# Mutating a minibinder against the protease Prp

The target is the ribosomal processing cysteine protease Prp from Mycoplasmatota.

Target sequence: MTKATFDYQIPESIRFEIVGHAHFAKKGQDIVCSAISTAVFTTLNLLDNILEKEQYQLNSDEQKGIIQYAIKEPHEIVIKIVDNLYRILAMIAEDYPNNLKLTKKIAQN

Starting minibinder sequence: DEELEELMIEAMASTVYNGYLGKSPEEFKKKKPKTKKLLKEALKEFEENGGTFIDFFKKFAEAIKNV

This is the structural model for those sequences.
């Protein structure tokens, strides 16, 4: 079970966390996990090309399969990139609800 | 938004080629045009015919496995 949380509650910031994601270590044996990992790492690759080190914080724990990403004052294009990751994960969670739980936290007001 | 789409295509192509398939970055530079072309074709098929994201991922990864 992979859990993904996207947190937009803090003004002018975006946070997302992926827990229980596996590495590519067992190629082709867990296709749902591989697809999730591909979407996540594609997004990280994009953000690495666009953001300066001072604009984000990335924490990872490979043993627990945890990725935590926080972006300060995201530009419009950065927001679109994160929204794209959410949309892809939503498609996967719809078809494979036992493999992925997806949560989006939105500020009220 | 055409520029964002190209960045997405290149990022996904490299992630699958280098990360999922474990092939070298140097080889990706040589195979990038063909890998990106195959990704665009797979995405177009996915958009037109539907199906699951997983089916799309499997088709794309298999198409470039020997590229």
């Amino acid at each position: 079970m992979t859990k993904a949380t996207f947190d937009y509650q803090i003004p002018e910031s975006i946070r997302f966390e992926i827990v229980g994601h596996a590495h590519f270590a067992k190629k082709g044996q867990d296709i749902v996990c591989s697809a999730i990992s591909t979407a996540v790492f594609t997004t990280l690759n994009l953000l690495d090309n666009i953001l300066e080190k001072e604009q984000y914080q990335l924490n990872s724990d490979e043993q627990k399969g945890i990725i935590q990403y926080a972006i300060k004052e995201p530009h419009e294009i950065v927001i679109k990139i994160v929204d794209n990751l959410y949309r892809i994960l939503a498609m996967i969670a719809e078809d494979y609800p036992n493999n992925l739980k997806l949560t989006k936290k939105i500020a009220q007001n | 938004d055409e520029e964002l789409e190209e960045l997405m295509i290149e990022a996904m192509a490299s992630t699958v080629y280098n990360g999922y398939l474990g092939k070298s970055p140097e080889e990706f530079k040589k195979k990038k045009p063909k890998t990106k072309k195959l990704l665009k074709e797979a995405l177009k098929e996915f958009e037109e015919n539907g199906g699951t994201f997983i089916d799309f991922f499997k088709k794309f990864a298999e198409a470039i496995k020997n590229v």

Every structure and binding effect described here is a computed prediction, and nothing has been measured.

## Y20V

Replacing the tyrosine at position 20, in the binder's first helix, with valine gives a variant that ranks lower than the starting design. Y20 rests against the target's F24, in a loop, and S34, in a helix. With valine there, the binder has no reliable predicted placement, so there are no new contacts to interpret. A plausible reading is that the short, branched side chain cannot span the distance that the aromatic ring covers. The starting design remains the baseline, the best design so far and the parent of the next variant.

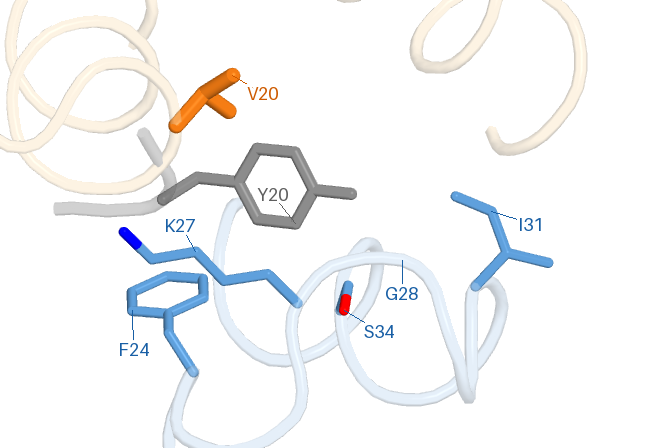
Y20V is laid onto the earlier design's pose near target residues F24, I31 and S34, with the old side chain in gray, the new one in orange and the target's residues in blue. Here and below, any dashes link polar atoms that lie close in one sampled model; a bond that most other predictions lack is treated as absent in the text.

## M12F

M12F swaps a methionine in the binder's first helix for phenylalanine, and the modelled interface improves greatly. The methionine only grazes the target's T42, whereas the ring settles against both T38 and T42. Nearby, the binder's M8 picks up a contact with target N84.

Threonine is polar, but it also carries a methyl group, and these two threonines sit one turn apart on the same face of a helix. A broad, rigid ring probably covers that surface better than a thin, flexible chain does. M12F becomes part of the baseline.

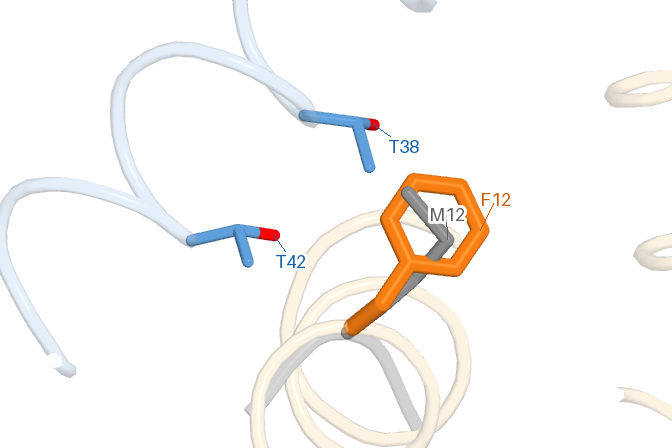
Binder mutation M12F is shown beside target residues T38 and T42.

## F57V

In the binder's third helix, F57V trades phenylalanine for valine. This variant ranks far lower than the baseline. F57 lies across a helical patch of the target formed by I31, S34, A35 and T38, while the valine variant cannot be placed on the target with any certainty. Small residues such as serine and alanine leave room on a helix surface for a large partner, and valine probably leaves that room unfilled. The baseline keeps F57.

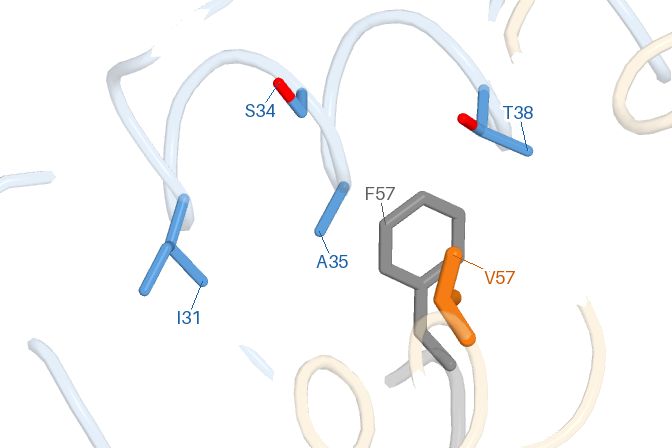
F57V appears with the target's I31, S34, A35 and T38.

## D1F

With D1F, which puts phenylalanine in place of the aspartate at the binder's N-terminus, the modelled interface deteriorates sharply. D1 has no consistent partner in this baseline, and the new ring merely brushes the target's K80. These contacts do not explain so large a drop. Losing a negative charge near a lysine could contribute, as could losing aspartate's tendency to stabilize the start of a helix. The mutation is dropped.

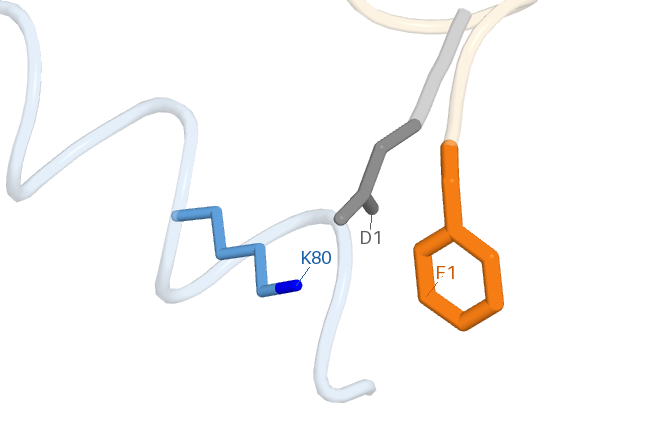
D1F is drawn next to target residue K80.

## K58A

Shortening the lysine at position 58, in the binder's third helix, to alanine yields a variant that ranks higher. K58 leans on the target's I31, and A58 makes no lasting contact, so the gain comes with no added packing. Alanine favors helices, and the change also removes a flexible, charged group from beside a hydrophobic residue. Either effect might help. The baseline is now M12F/K58A.

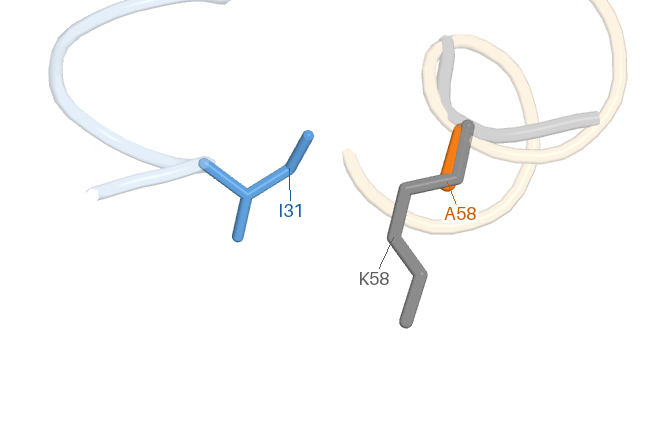
K58A is shown with the target's I31.

## Y20V revisited

The tyrosine-to-valine mutation in the binder's first helix is now made on M12F/K58A, where it ranks far lower. In this baseline Y20 sits against target S34, while V20 manages only a glancing contact with T38. Elsewhere, the binder's A58 meets target I31, but its F12 loses target T42. These shifts suggest that the tyrosine helps set how the whole binder sits. Valine has fallen short in both backgrounds, and Y20 stays.

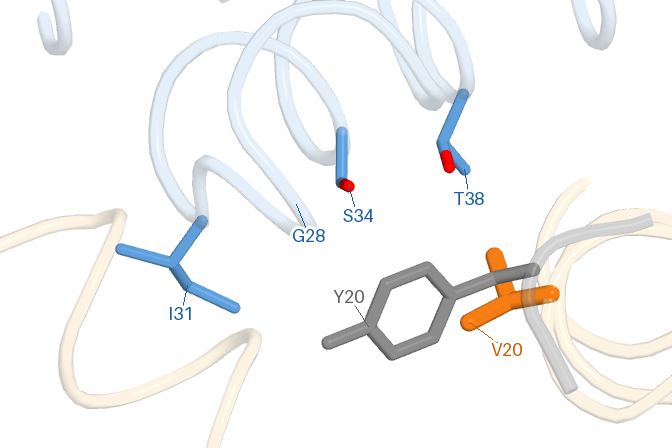
Y20V is pictured among target residues G28, I31, S34 and T38.

## F57A

F57A cuts the phenylalanine in the binder's third helix back to a methyl group, and the modelled interface deteriorates severely. In the baseline, the ring covers the target's I31, S34, A35 and T38. Without it, no dependable arrangement of the complex emerges. Since alanine is a good helix former and still fares badly, lost bulk is a likelier explanation for both F57A and F57V than valine's weak preference for helices. The baseline is unchanged.

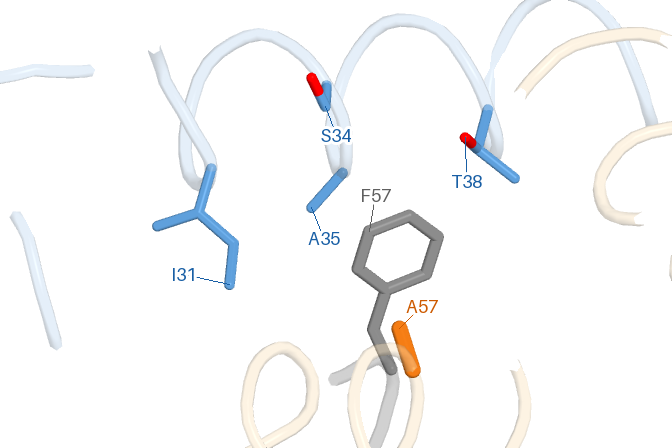
The close-up shows F57A with target residues I31, S34, A35 and T38.

## M8W

Tryptophan replaces methionine at position 8 of the binder's first helix, and the variant ranks higher. M8 contacts the target's L46, I81 and N84. W8 keeps L46 but exchanges the others for T42 and I88, while the binder's F53 loses its contact with target M91.

The large indole ring appears to suit the mostly nonpolar surface between the target helices that carry L46 and I88. It also shares T42 with the binder's F12, which may make the packing more continuous. The mutation is carried forward, giving the baseline M8W/M12F/K58A.

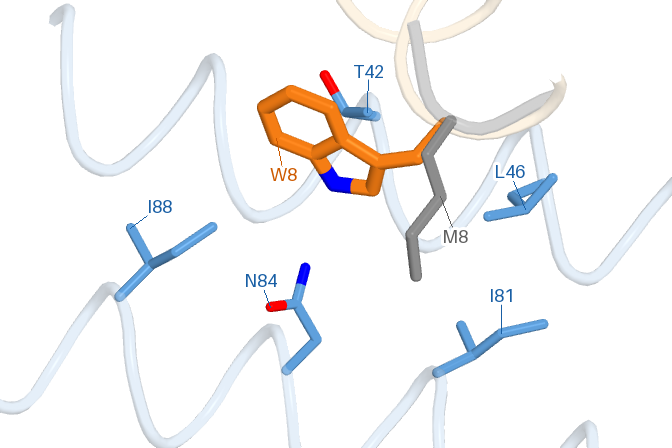
M8W is shown among the target's T42, L46, I81, N84 and I88.

## E62Y

Changing glutamate 62, in the binder's third helix, to tyrosine leaves the ranking about the same. E62 forms a salt bridge with K27 in a target loop. The tyrosine gives this up and finds no regular partner, although the binder's F53 regains target M91. The salt bridge may be worth little, as is common for charge pairs exposed to water, or the regained contact may offset its loss. The baseline retains E62.

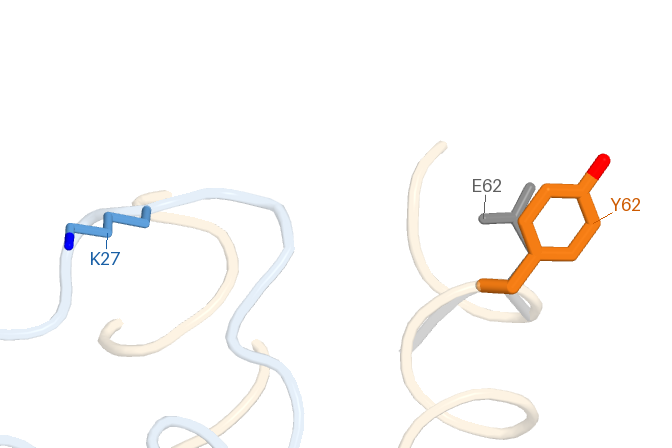
E62Y appears beside target residue K27.

## F57V revisited

Valine again replaces the binder's F57, this time on M8W/M12F/K58A, and the variant ranks far lower. Here the contacts can be inspected. Where the ring lies against the target's I31, S34, A35 and T38, valine only just reaches A35 and T38.

The disturbance also spreads. The binder's L4, W8 and F46 lose their contacts with target K80, I88 and M91, respectively, while its L7 gains target L46 and its I54 gains target A35. The binder seems to shift when the ring is removed, and the mutations accepted so far do not make up for it. F57 is kept.

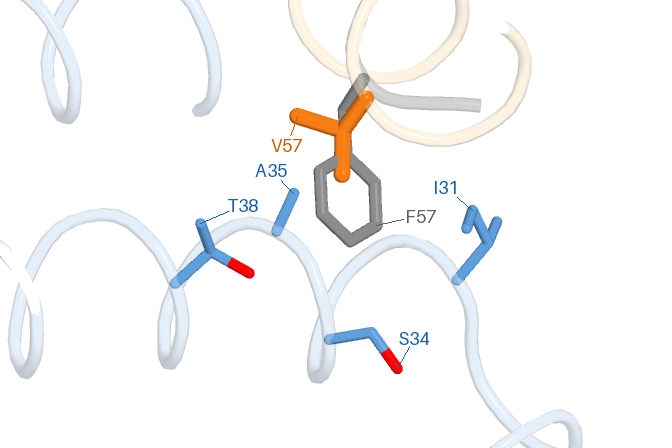
F57V is drawn against I31, S34, A35 and T38 of the target.

## I54V

I54V shortens an isoleucine in the binder's third helix by one carbon, and the modelled interface holds about level. I54 nestles against the target's I31, V32 and Y96. Valine preserves those contacts and also meets I92. Both side chains are compact, branched and hydrophobic, which probably explains why this nonpolar patch accepts either. With no clear gain, I54 stays in the baseline.

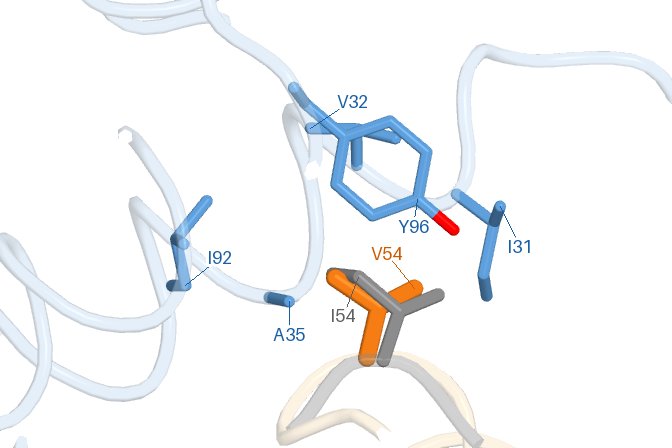
I54V is shown with target residues I31, V32, A35, I92 and Y96.

## K65I

Near the end of the binder's third helix, K65I turns a lysine into isoleucine, with little effect on the ranking. K65 holds its positive charge close to that of the target's K27. Isoleucine removes this pairing and makes no persistent contact of its own. The repulsion is probably mild to begin with, since flexible lysines can move apart in water. The mutation is not adopted.

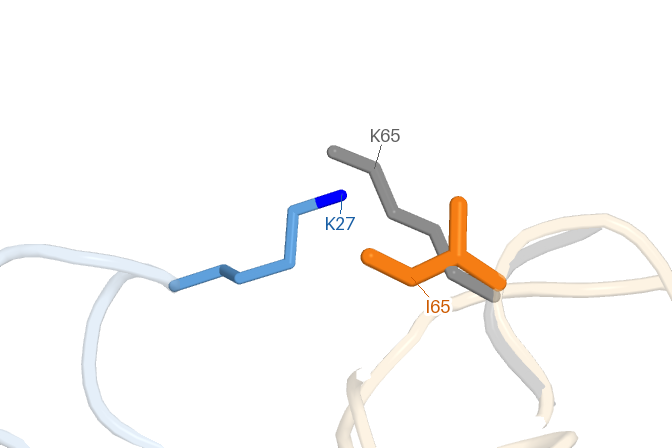
K65I is pictured with the target's K27.

## F53W

Enlarging phenylalanine 53, in the binder's third helix, to tryptophan gives a variant roughly level with the baseline. F53 touches the target's A35, I88 and I92. W53 keeps both isoleucines and trades A35 for M91. This looks like an even exchange of hydrophobic contacts at a site with room for a larger ring. F53 remains.

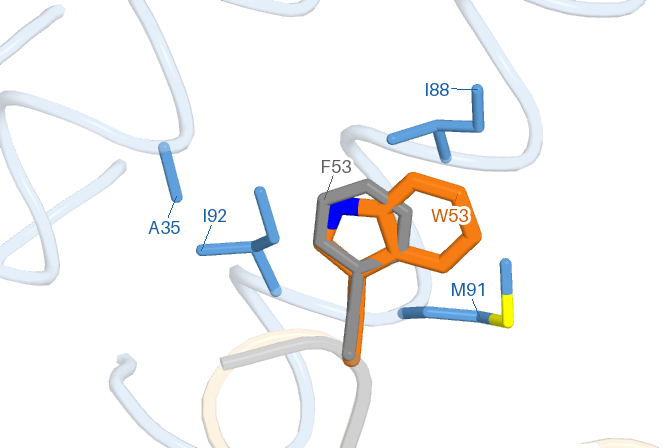
F53W appears among target residues A35, I88, M91 and I92.

## F53Y

Tyrosine at the same binder position also ranks about the same. Like tryptophan, it holds on to the target's I88 and I92, leaves A35 and reaches M91. The similar results for all three aromatics suggest that what matters is a ring against those isoleucines, although no nonaromatic residue has been tried here. The baseline again keeps F53.

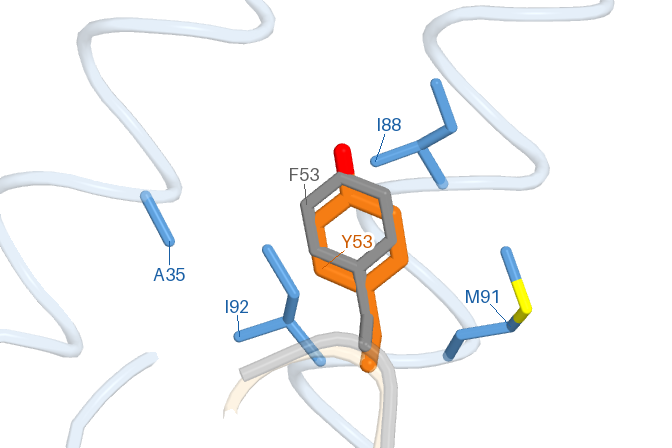
F53Y is drawn with the target's A35, I88, M91 and I92.

## I54Y

When tyrosine takes the place of the binder's I54, the modelled interface deteriorates greatly. Isoleucine fits against the target's I31, V32 and Y96, but the tyrosine variant has no trustworthy predicted position on the target. Given that valine is tolerated, the likely problem is a long, rigid ring with a polar tip in a snug nonpolar space. Tyrosine is acceptable at position 53, so even adjacent positions can have very different limits. I54 is retained.

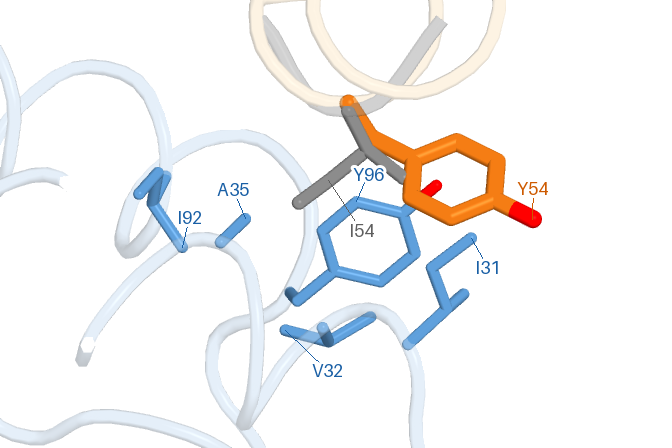
I54Y is shown beside target residues I31, V32, A35, I92 and Y96.

## F12W

F12W enlarges the ring at position 12 of the binder's first helix, and the ranking hardly moves. Tryptophan maintains the phenylalanine's contacts with target T38 and T42 and adds A39. Meanwhile, the binder's F53 gains target M91 and loses A35. Phenylalanine may already cover the useful part of the threonine surface, leaving little for a bigger ring to add. The baseline stays with F12.

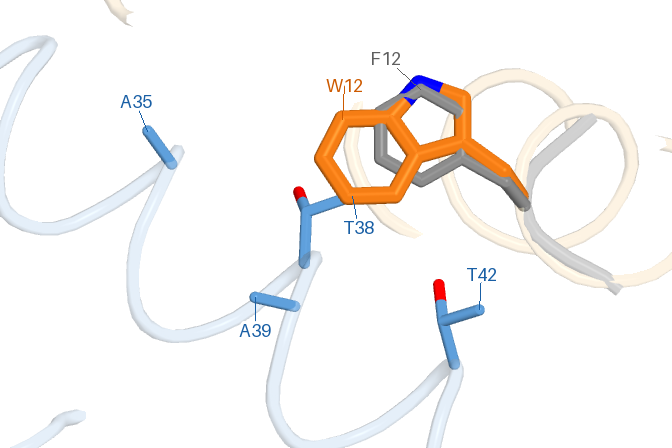
F12W is pictured with A35, T38, A39 and T42 of the target.

## G19R

Putting arginine in place of glycine 19, in the binder's first helix, leaves the modelled interface about as good as before. Glycine makes only faint contact with the target's F24, whereas arginine lies against F41. Its long side chain can pair well with an aromatic ring, but the cost of holding such a flexible group still may cancel the benefit. G19R is not carried forward.

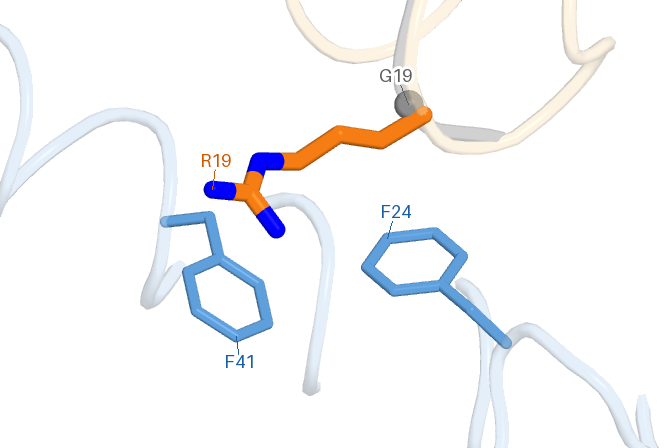
G19R is shown near target residues F24 and F41.

## The resulting design

The best design overall is M8W/M12F/K58A. It ranks far higher than the starting minibinder, and its interface is predicted with confidence.

Final sequence: DEELEELWIEAFASTVYNGYLGKSPEEFKKKKPKTKKLLKEALKEFEENGGTFIDFFAKFAEAIKNV

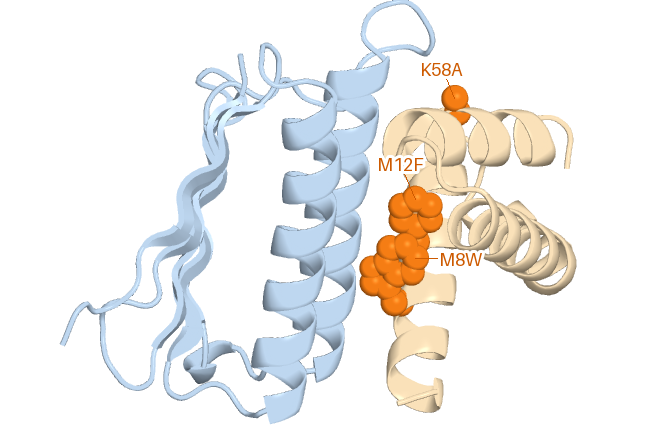
The whole final complex has the target in pale blue and the binder in pale orange, with the side chains changed by M8W/M12F/K58A as orange spheres.

## What Prp wants from a binder

The predictions favor a binder whose first and third helices lay well-fitted hydrophobic side chains across the target's helices. On the first helix, aromatics outrank methionine: tryptophan at position 8 against target T42, L46 and I88, and phenylalanine or tryptophan at position 12 against T38 and T42. Position 20, facing target F24 and S34, favors tyrosine over valine. The final model also has binder L4 against target I77, K80 and I81, and binder T15 hydrogen-bonded to T42, though neither position is tested by mutation.

On the third helix, the predictions strongly favor the bulk of F57 over the target's I31, S34, A35 and T38. Position 54 suits a compact isoleucine or valine against I31, V32 and Y96, while position 53 accepts phenylalanine, tyrosine or tryptophan against I88 and I92. Alanine is preferred to lysine at 58, and removing either binder charge near target K27 makes little difference.

The changes to avoid are small side chains at 57, valine at 20, tyrosine at 54 and phenylalanine in place of D1, which forms a salt bridge with target K80 in the final model. Predicted binding benefits from rings where the target appears to have room for them, and from compact side chains where the fit looks tight.